The target was a YlbF family regulator from Bacillota, possibly a single domain of it: MIYDKARELAKAMAESEEYVSYKNAKEKAFANDTTKALLKEYMTLRIRMQGAMVSGQKDDEAMERLQKIGEVLQLNPDASAYLMAEYRLNTMLGDVYKILADGIDLDLGLSED

The starting design was a 63-residue minibinder: NLNNYSRSQKKFLLRIAKSGTIRYGMYYFAYAASGDKKKAREYKEISDKYKKVAEELERLIYS

Computed backbone of the complex, before any changes:
């Protein structure tokens, strides 16, 4: 019956305030083409910063652009709500992942390598 | 060098590093469960790098 519980979890997540707020905030923010373009550039720069951090590289240009775009997005209520909802959703996903990881010892042969 | 960023920049980078830890940890979990050991290892390594970056940023912000 593990898959019944997995479906119950998925339903609970889909009905959660975090997911519903994220879905609604995304639809509202992405309905405006200018807001959508700024959010997409912001997200692209976040991915670029992720790559720099993993590589041990510094990317001051991307950081400066992120901060400037982030300031503009903070003044936009729809964009700000979307970014907040995205953060809350990602936090919930991380919490679910930690519960699963803490509940089982998942080592499907990785230590053999 | 992470230390050269301002405190608010470090906090922003910390959120990004935590997000990367979670995302690639979930990929590790999925590929490990499917039996794809090579991809599972690759994603675990990426997740661990983000985790180390997050730990360093926490140390720099709160020490």
């Amino acid at each position: 019956m593990i898959y019944d519980k997995a479906r119950e979890l998925a339903k609970a997540m889909a009905e959660s305030e975090e997911y519903v707020s994220y879905k609604n905030a995304k639809e509202k923010a992405f309905a405006n083409d200018t807001t959508k373009a700024l959010l997409k550039e912001y997200m692209t720069l976040r991915i670029r910063m992720q790559g720099a951090m993993v590589s041990g590289q510094k990317d001051d240009e991307a950081m400066e652009r992120l901060q400037k775009i982030g300031e503009v997005l903070q003044l936009n209520p729809d964009a700000s709500a979307y970014l907040m909802a995205e953060y809350r959703l990602n936090t919930m996903l991380g919490d679910v992942y930690k519960i699963l990881a803490d509940g089982i010892d998942l080592d499907l042969g990785l230590s053999e390598d | 060098n992470l230390n050269n960023y301002s405190r608010s920049q470090k906090k922003f980078l910390l959120r990004i590093a935590k997000s990367g830890t979670i995302r690639y940890g979930m990929y590790y979990f999925a590929y490990a469960a499917s039996g794809d050991k090579k991809k599972a290892r690759e994603y675990k390594e990426i997740s661990d790098k983000y985790k180390k970056v997050a730990e360093e940023l926490e140390r720099l912000i709160y020490s």

The site was largely helical. At one end, target Met49, Met53, Val54 and Met63 offered a nonpolar surface beside Gln50 and a loop carrying Lys58. From there the site ran past Tyr87 and Tyr97 to a loop bearing Leu106, Leu108 and Leu110. The binder lay across it mainly through helix 1, with help from helix 2. All structures and binding effects described here were computed, and none was measured.

The first mutant changed binder Asn4 to Gln, Ile16 to Lys, Arg41 to Tyr and Val53 to Phe, and was predicted to be deleterious. It could not be placed reliably on the target. Ile16, in helix 1, had rested against target Met49, Gln50 and Met53, so burying a charge there was one plausible cause.

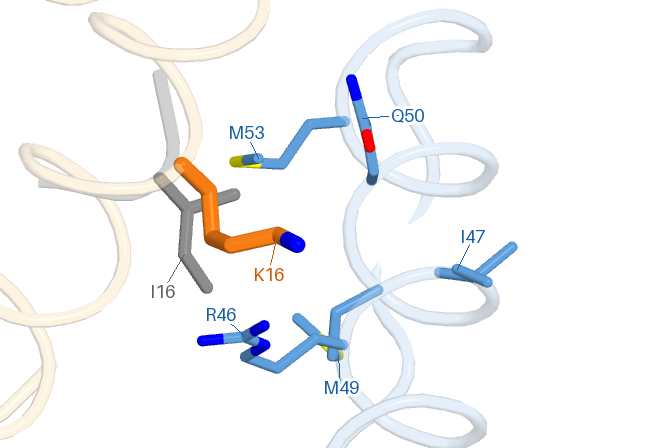
Binder Ile16 to Lys near target Met49, Gln50 and Met53, with the old side chain gray, the new one orange and target residues blue. In every panel, a dashed line is a polar contact in that particular model; some don't hold up in repeat predictions, and the text doesn't count them.

Asn4 to Glu, in the binder's N-terminal loop, was predicted to be neutral. A glancing contact with target Lys58 became a salt bridge, but exposed ion pairs compete with water and often add little.

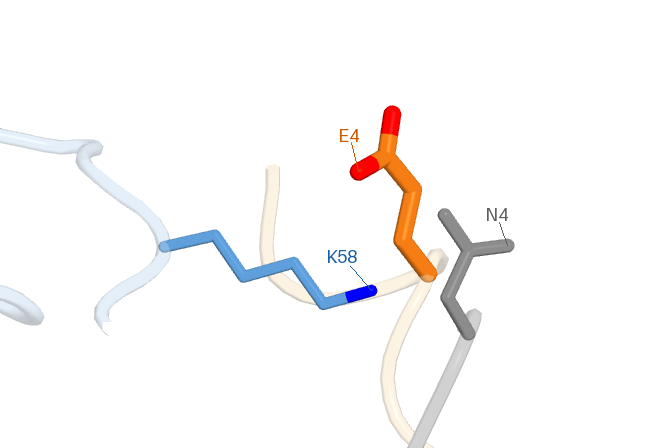
Binder Asn4 to Glu beside target Lys58.

Replacing four helix 1 residues, Gln9 to Leu, Phe12 to Leu, Ile22 to His and Met26 to Leu, gave a predicted loss. Leucine could not keep the hydrogen bond from Gln9 to target Gln67, but without a dependable model of the complex the cause stayed open.

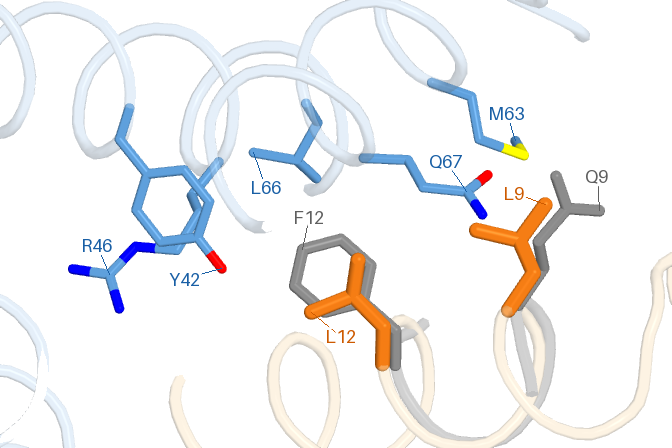
Binder Phe12 to Leu and Gln9 to Leu near target Tyr42, Met63, Leu66 and Gln67.

Gly20 to Ser, in helix 1, was predicted to be harmless. The glycine had only grazed target Gln50, and the mutant's placement was too uncertain to show what serine did.

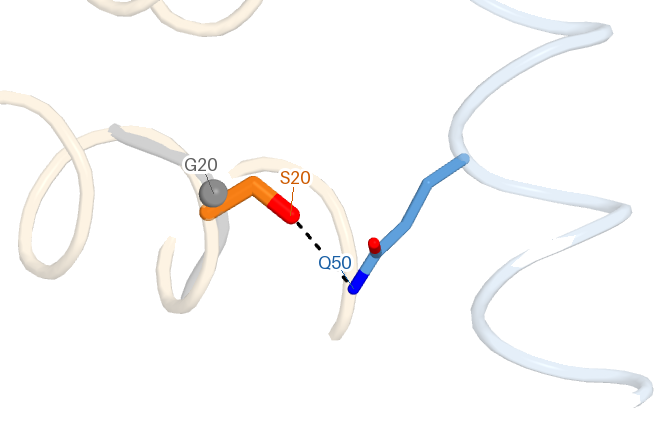
Binder Gly20 to Ser beside target Gln50.

Ile22 to Leu, Met26 to Trp, Lys37 to Phe and Val53 to Gln together left predicted binding about the same. Binder Ile22, Met26 and Val53 had touched target Gly94, Tyr97 and Met53, respectively, but no trustworthy arrangement emerged for their replacements. The starting design remained the best so far.

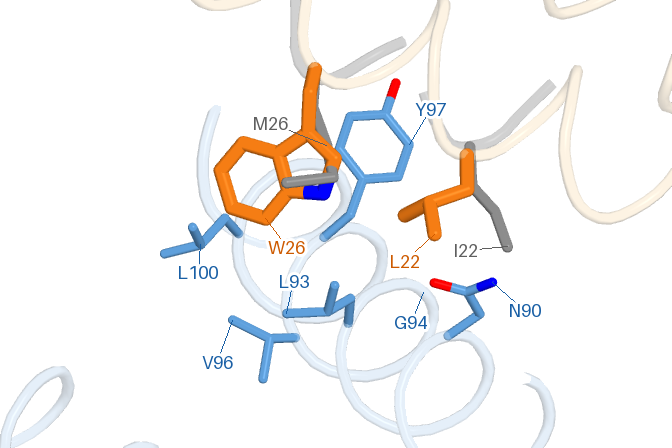
Binder Ile22 to Leu and Met26 to Trp near target Asn90, Gly94 and Tyr97.

Tyr50 to Leu, in helix 2, gave a large predicted gain. The tyrosine had leaned on target Gln50 and Val54 and hydrogen-bonded to the Gln50 backbone. Leucine gave up that bond, kept both packing partners and added target Met53. Helix 1 also made new contacts, from Ile16, Ala17 and Ile22 to target Arg46, Met53 and Asn90, although Gln9 let go of target Gln67. The smaller aliphatic side chain probably let both helices seat better. This became the best design so far.

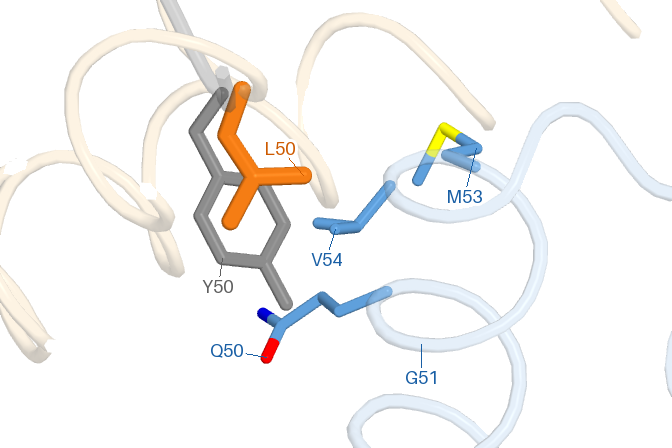
Binder Tyr50 to Leu near target Gln50, Met53 and Val54.

On that background, Asn1 to Leu, Asn4 to Glu, Ile22 to Gly and Phe29 to Ile were together predicted to be beneficial. Leu1 reached target Gln57 and Lys58, where asparagine had made no lasting contact, and Glu4 paired with Lys58. Gly22 surrendered the packing against target Asn90 and Gly94, while Ile29 kept target Tyr97 but lost Leu106. Binder Tyr5, Ser19 and Tyr24 gained hydrogen bonds, so trimming helix 1 may have helped it settle. No replacement could be singled out, and all four were carried forward.

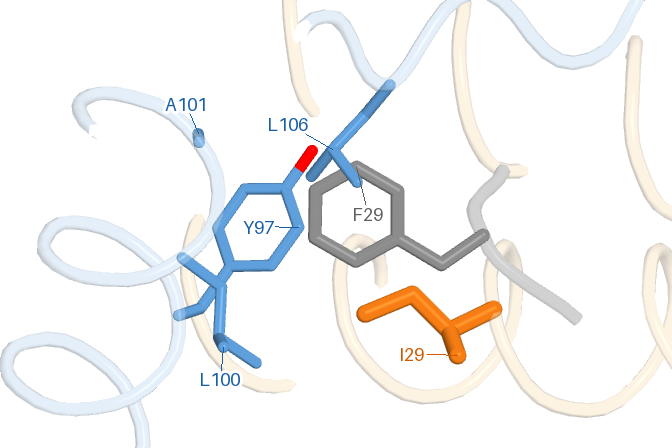
Binder Phe29 to Ile near target Tyr97, Leu100 and Leu106.

Lys51 to Glu, in helix 2, was predicted to be neutral and was not kept. The lysine had no steady partner, whereas glutamate formed a salt bridge with target Lys98. The loss of hydrogen bonds from binder Tyr5 and Ser19 may have offset it.

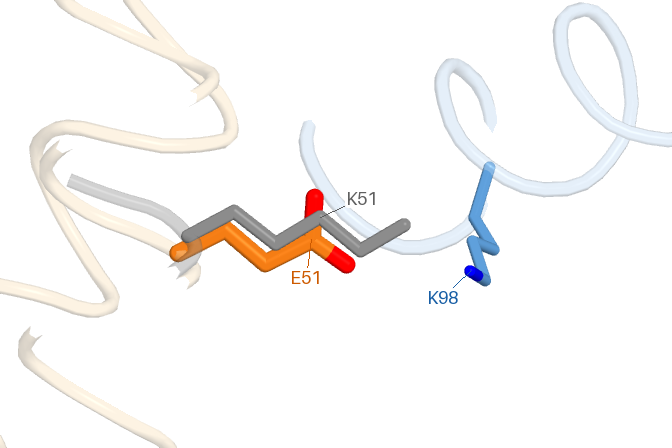
Binder Lys51 to Glu beside target Lys98.

Arg23 to Lys, in helix 1, made no clear difference to predicted binding and was set aside. Arginine had hydrogen-bonded to target Asn90, while lysine merely brushed Ile47, suggesting that the bond was dispensable.

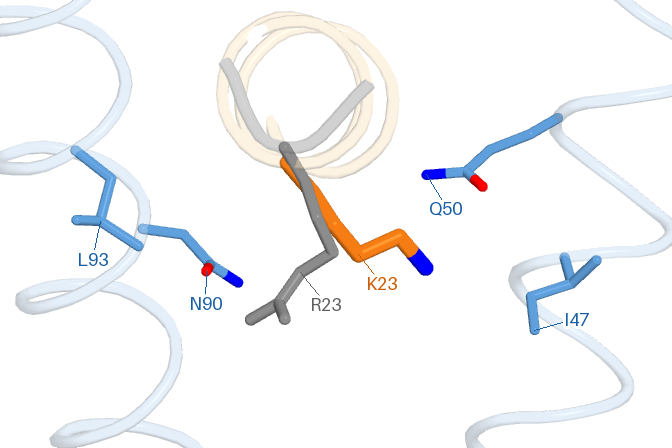
Binder Arg23 to Lys near target Ile47 and Asn90.

The mutant with Leu1 to Phe, Gln9 to Glu, Ile29 to Phe and Arg41 to Lys was expected to be a weaker binder. Phe1 shifted toward target Met53 and Gly56, Glu9 stayed on Met63, and Phe29 added nonpolar contacts. In helix 2, however, Arg41 had held both the backbone of target Leu110 and the carboxylate of Asp113, and lysine kept neither bond. Losing the guanidinium group, which can serve several partners at once, may have contributed.

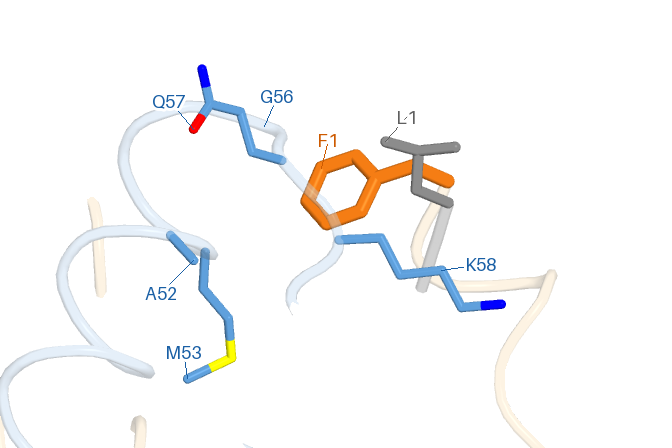
Binder Leu1 to Phe near target Met53, Gly56, Gln57 and Lys58.

Tyr5 to Gln, in the N-terminal loop, was predicted to destabilize the complex. Tyrosine had lain against target Lys58 and Met63 and hydrogen-bonded to the Asp59 backbone, whereas glutamine scarcely reached them. As a lone replacement, it argued that this spot favored a broad ring with a polar tip.

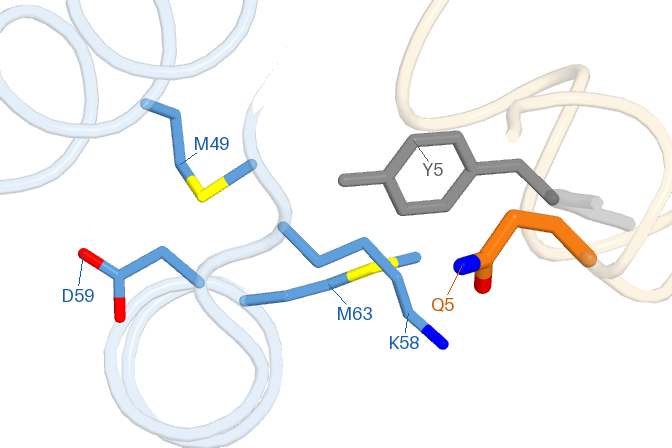
Binder Tyr5 to Gln near target Lys58, Asp59 and Met63.

Leu1 to Gln, Gln9 to Ile, Leu13 to Phe and Ala17 to Trp produced a large predicted loss, with no convincing bound arrangement. Leu13 had nestled among target Met49, Met53 and Met63, with Ala17 at the edge of Met53, so two aromatic rings may have overfilled the space.

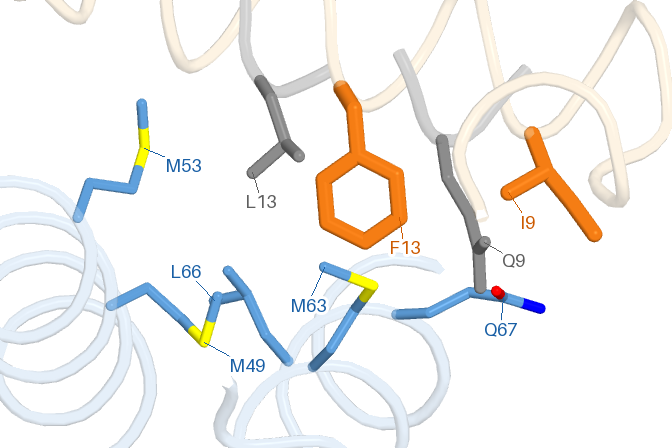
Binder Leu13 to Phe and Gln9 to Ile near target Met49, Met53, Met63 and Gln67.

Gly20 to Ser, now made in the best design so far, was again predicted to be neutral and was not retained. Serine hydrogen-bonded to target Gln50, but bonds from the binder's Ile16 backbone to Gln50 and from Ser19 to target Asn90 disappeared, apparently an even trade.

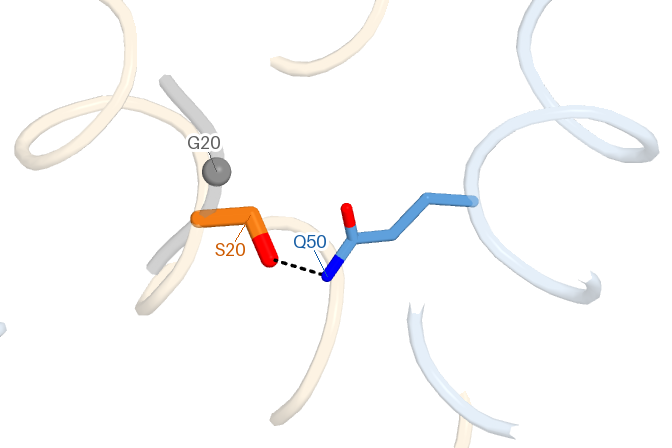
Binder Gly20 to Ser next to target Gln50.

Combining Phe12 to Leu, Gly20 to Ser, Arg23 to Lys and Lys51 to Glu was predicted to stabilize the complex. Phe12 had pressed against target Tyr42, Met63 and Leu66, which leucine only skimmed. Ser20 sat against target Gln50, Lys23 gave up the bond to Asn90, and Glu51 paired with Lys98. Binder Gln9 also regained its hydrogen bond to target Gln67, and Ala17 its contact with Met53. The last three replacements had each been neutral alone, which pointed either to a better fit with the smaller Leu12 or to a joint effect. All four passed into the new best design so far.

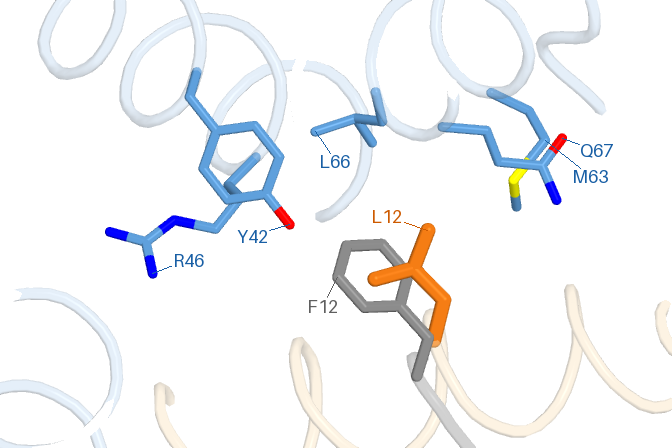
Binder Phe12 to Leu near target Tyr42, Met63, Leu66 and Gln67.

Leu1 to Tyr, Arg15 to Met, Lys44 to Ile and Lys49 to Gln were jointly predicted to be harmful. Tyr1 gained a hydrogen bond to the backbone of target Met53, and Met15 and Gln49 preserved the contacts with target Tyr87 and Val54. Ile44 lost the lysine's packing against target Leu110. That, or the removal of three positive charges, might have been responsible.

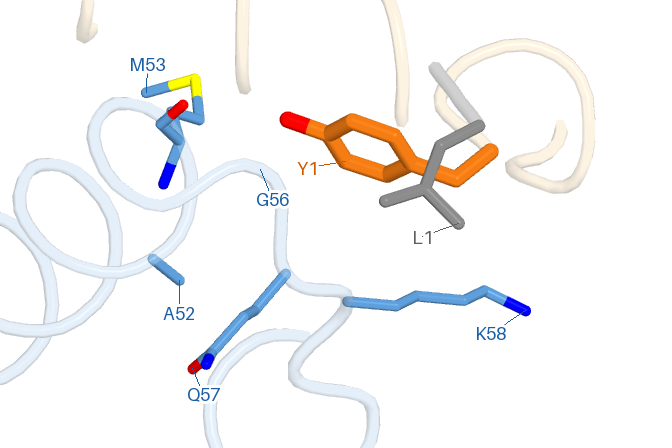
Binder Leu1 to Tyr near target Met53, Gly56 and Gln57.

With Ala17 to Met, Gly22 to Ser, Tyr24 to Asn and Val53 to Phe, the design was expected to be a much weaker binder. Asn24 lost the tyrosine's hydrogen bond and packing with target Gln50. Met17 and Phe53 both touched target Met53, while binder Ile16 lost contact with it and with Gln50, as though the larger side chains had crowded it out. New hydrogen bonds from binder Ser19 and Ser20 evidently did not compensate.

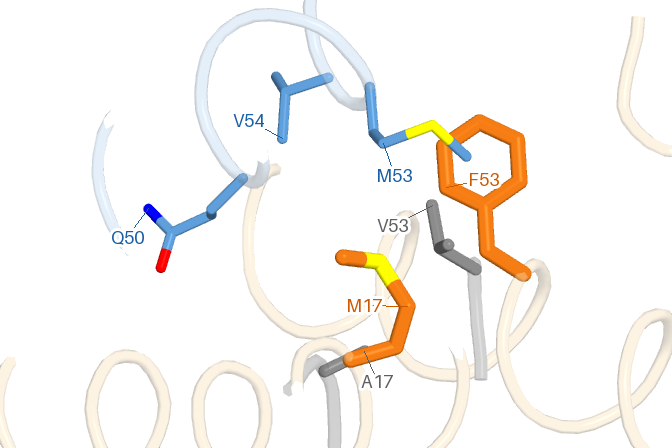
Binder Ala17 to Met and Val53 to Phe near target Gln50, Met53 and Val54.

Leu1 to Phe, Arg15 to Ser, Arg41 to Glu and Val53 to Ile gave a predicted loss. Phe1 made fuller contact than leucine and Ile53 stayed on target Met53, but Ser15 hardly reached target Tyr87. Glu41 lost the arginine's bonds to target Leu110 and Asp113, and its charge may have repelled the aspartate.

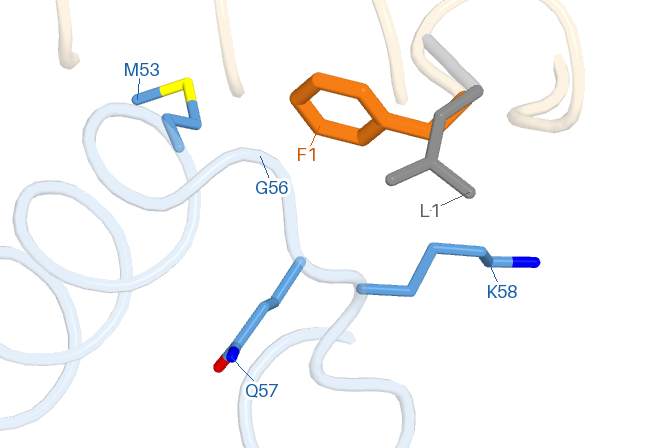
Binder Leu1 to Phe beside target Met53, Gly56 and Gln57.

The mutant carrying Leu1 to Phe, Arg15 to Ser, Ser19 to Ala and Arg41 to Lys was predicted to be deleterious. Phe1 lay along target Gly56 to Lys58, and Ala19 still touched Tyr87. The likelier costs were Ser15, which largely vacated target Tyr87, and Lys41, which touched Leu110 without either of the arginine's polar bonds.

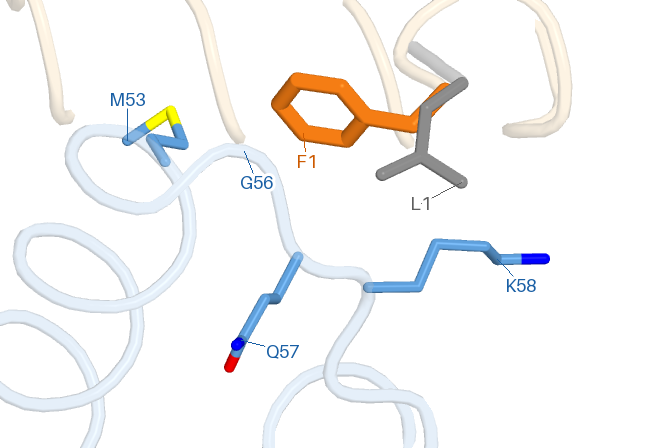
Binder Leu1 to Phe beside target Gly56, Gln57 and Lys58.

Gln9 to Leu, Ile16 to Trp, Lys23 to Ser and Ala32 to Met were predicted to destabilize the complex severely, and the binder's position became uncertain. Ile16 had fitted against target Arg46, Gln50 and Met53, and Ala32 against Leu108. Excess bulk at either spot, or the loss of the Gln9 hydrogen bond, could have been to blame.

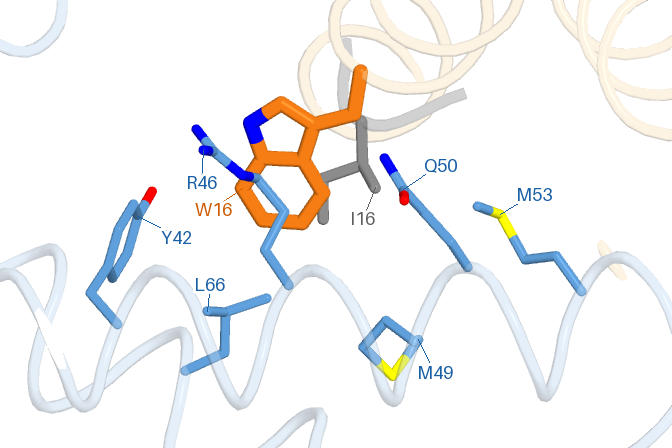
Binder Ile16 to Trp near target Arg46, Met49, Gln50 and Met53.

The best design overall, expected to be a much stronger binder than the start and modelled with a confident interface, carried Leu1, Glu4, Leu12, Ser20, Gly22, Lys23, Ile29, Leu50 and Glu51: LLNEYSRSQKKLLLRIAKSSTGKYGMYYIAYAASGDKKKAREYKEISDKLEKVAEELERLIYS

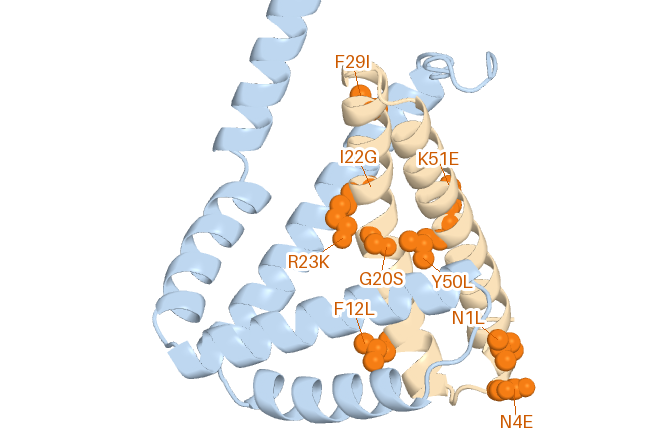
The whole final complex, with the target pale blue, the binder pale orange and side chains that differ from the start as orange spheres.

Taken together, the predictions favored compact nonpolar side chains around target Met49, Met53, Val54 and Met63, supplied by binder Leu13, Ile16, Ala17, Val53 and, with the clearest evidence, Leu50. Around that core they favored residues that both packed and hydrogen-bonded: Tyr5 at target Lys58 and Asp59 and, less directly tested, Gln9 at Gln67 and Tyr24 at Gln50. Farther along, binder Arg15 covered target Tyr87, Met26 and Ile29 covered Tyr97, and Tyr28, Ala32, Arg41 and Lys44 held the target's leucine-rich loop, with the arginine also reaching Asp113.

The predictions disfavored mutants with bulky residues at binder positions 13, 16 or 17, a charge at 16, an aromatic ring at 1, or replacements of Arg15 or Arg41, although these changes always came in groups and their separate effects stayed uncertain. Adding a lone salt bridge or hydrogen bond made little predicted difference, and the fit against the target's methionines appeared to matter more.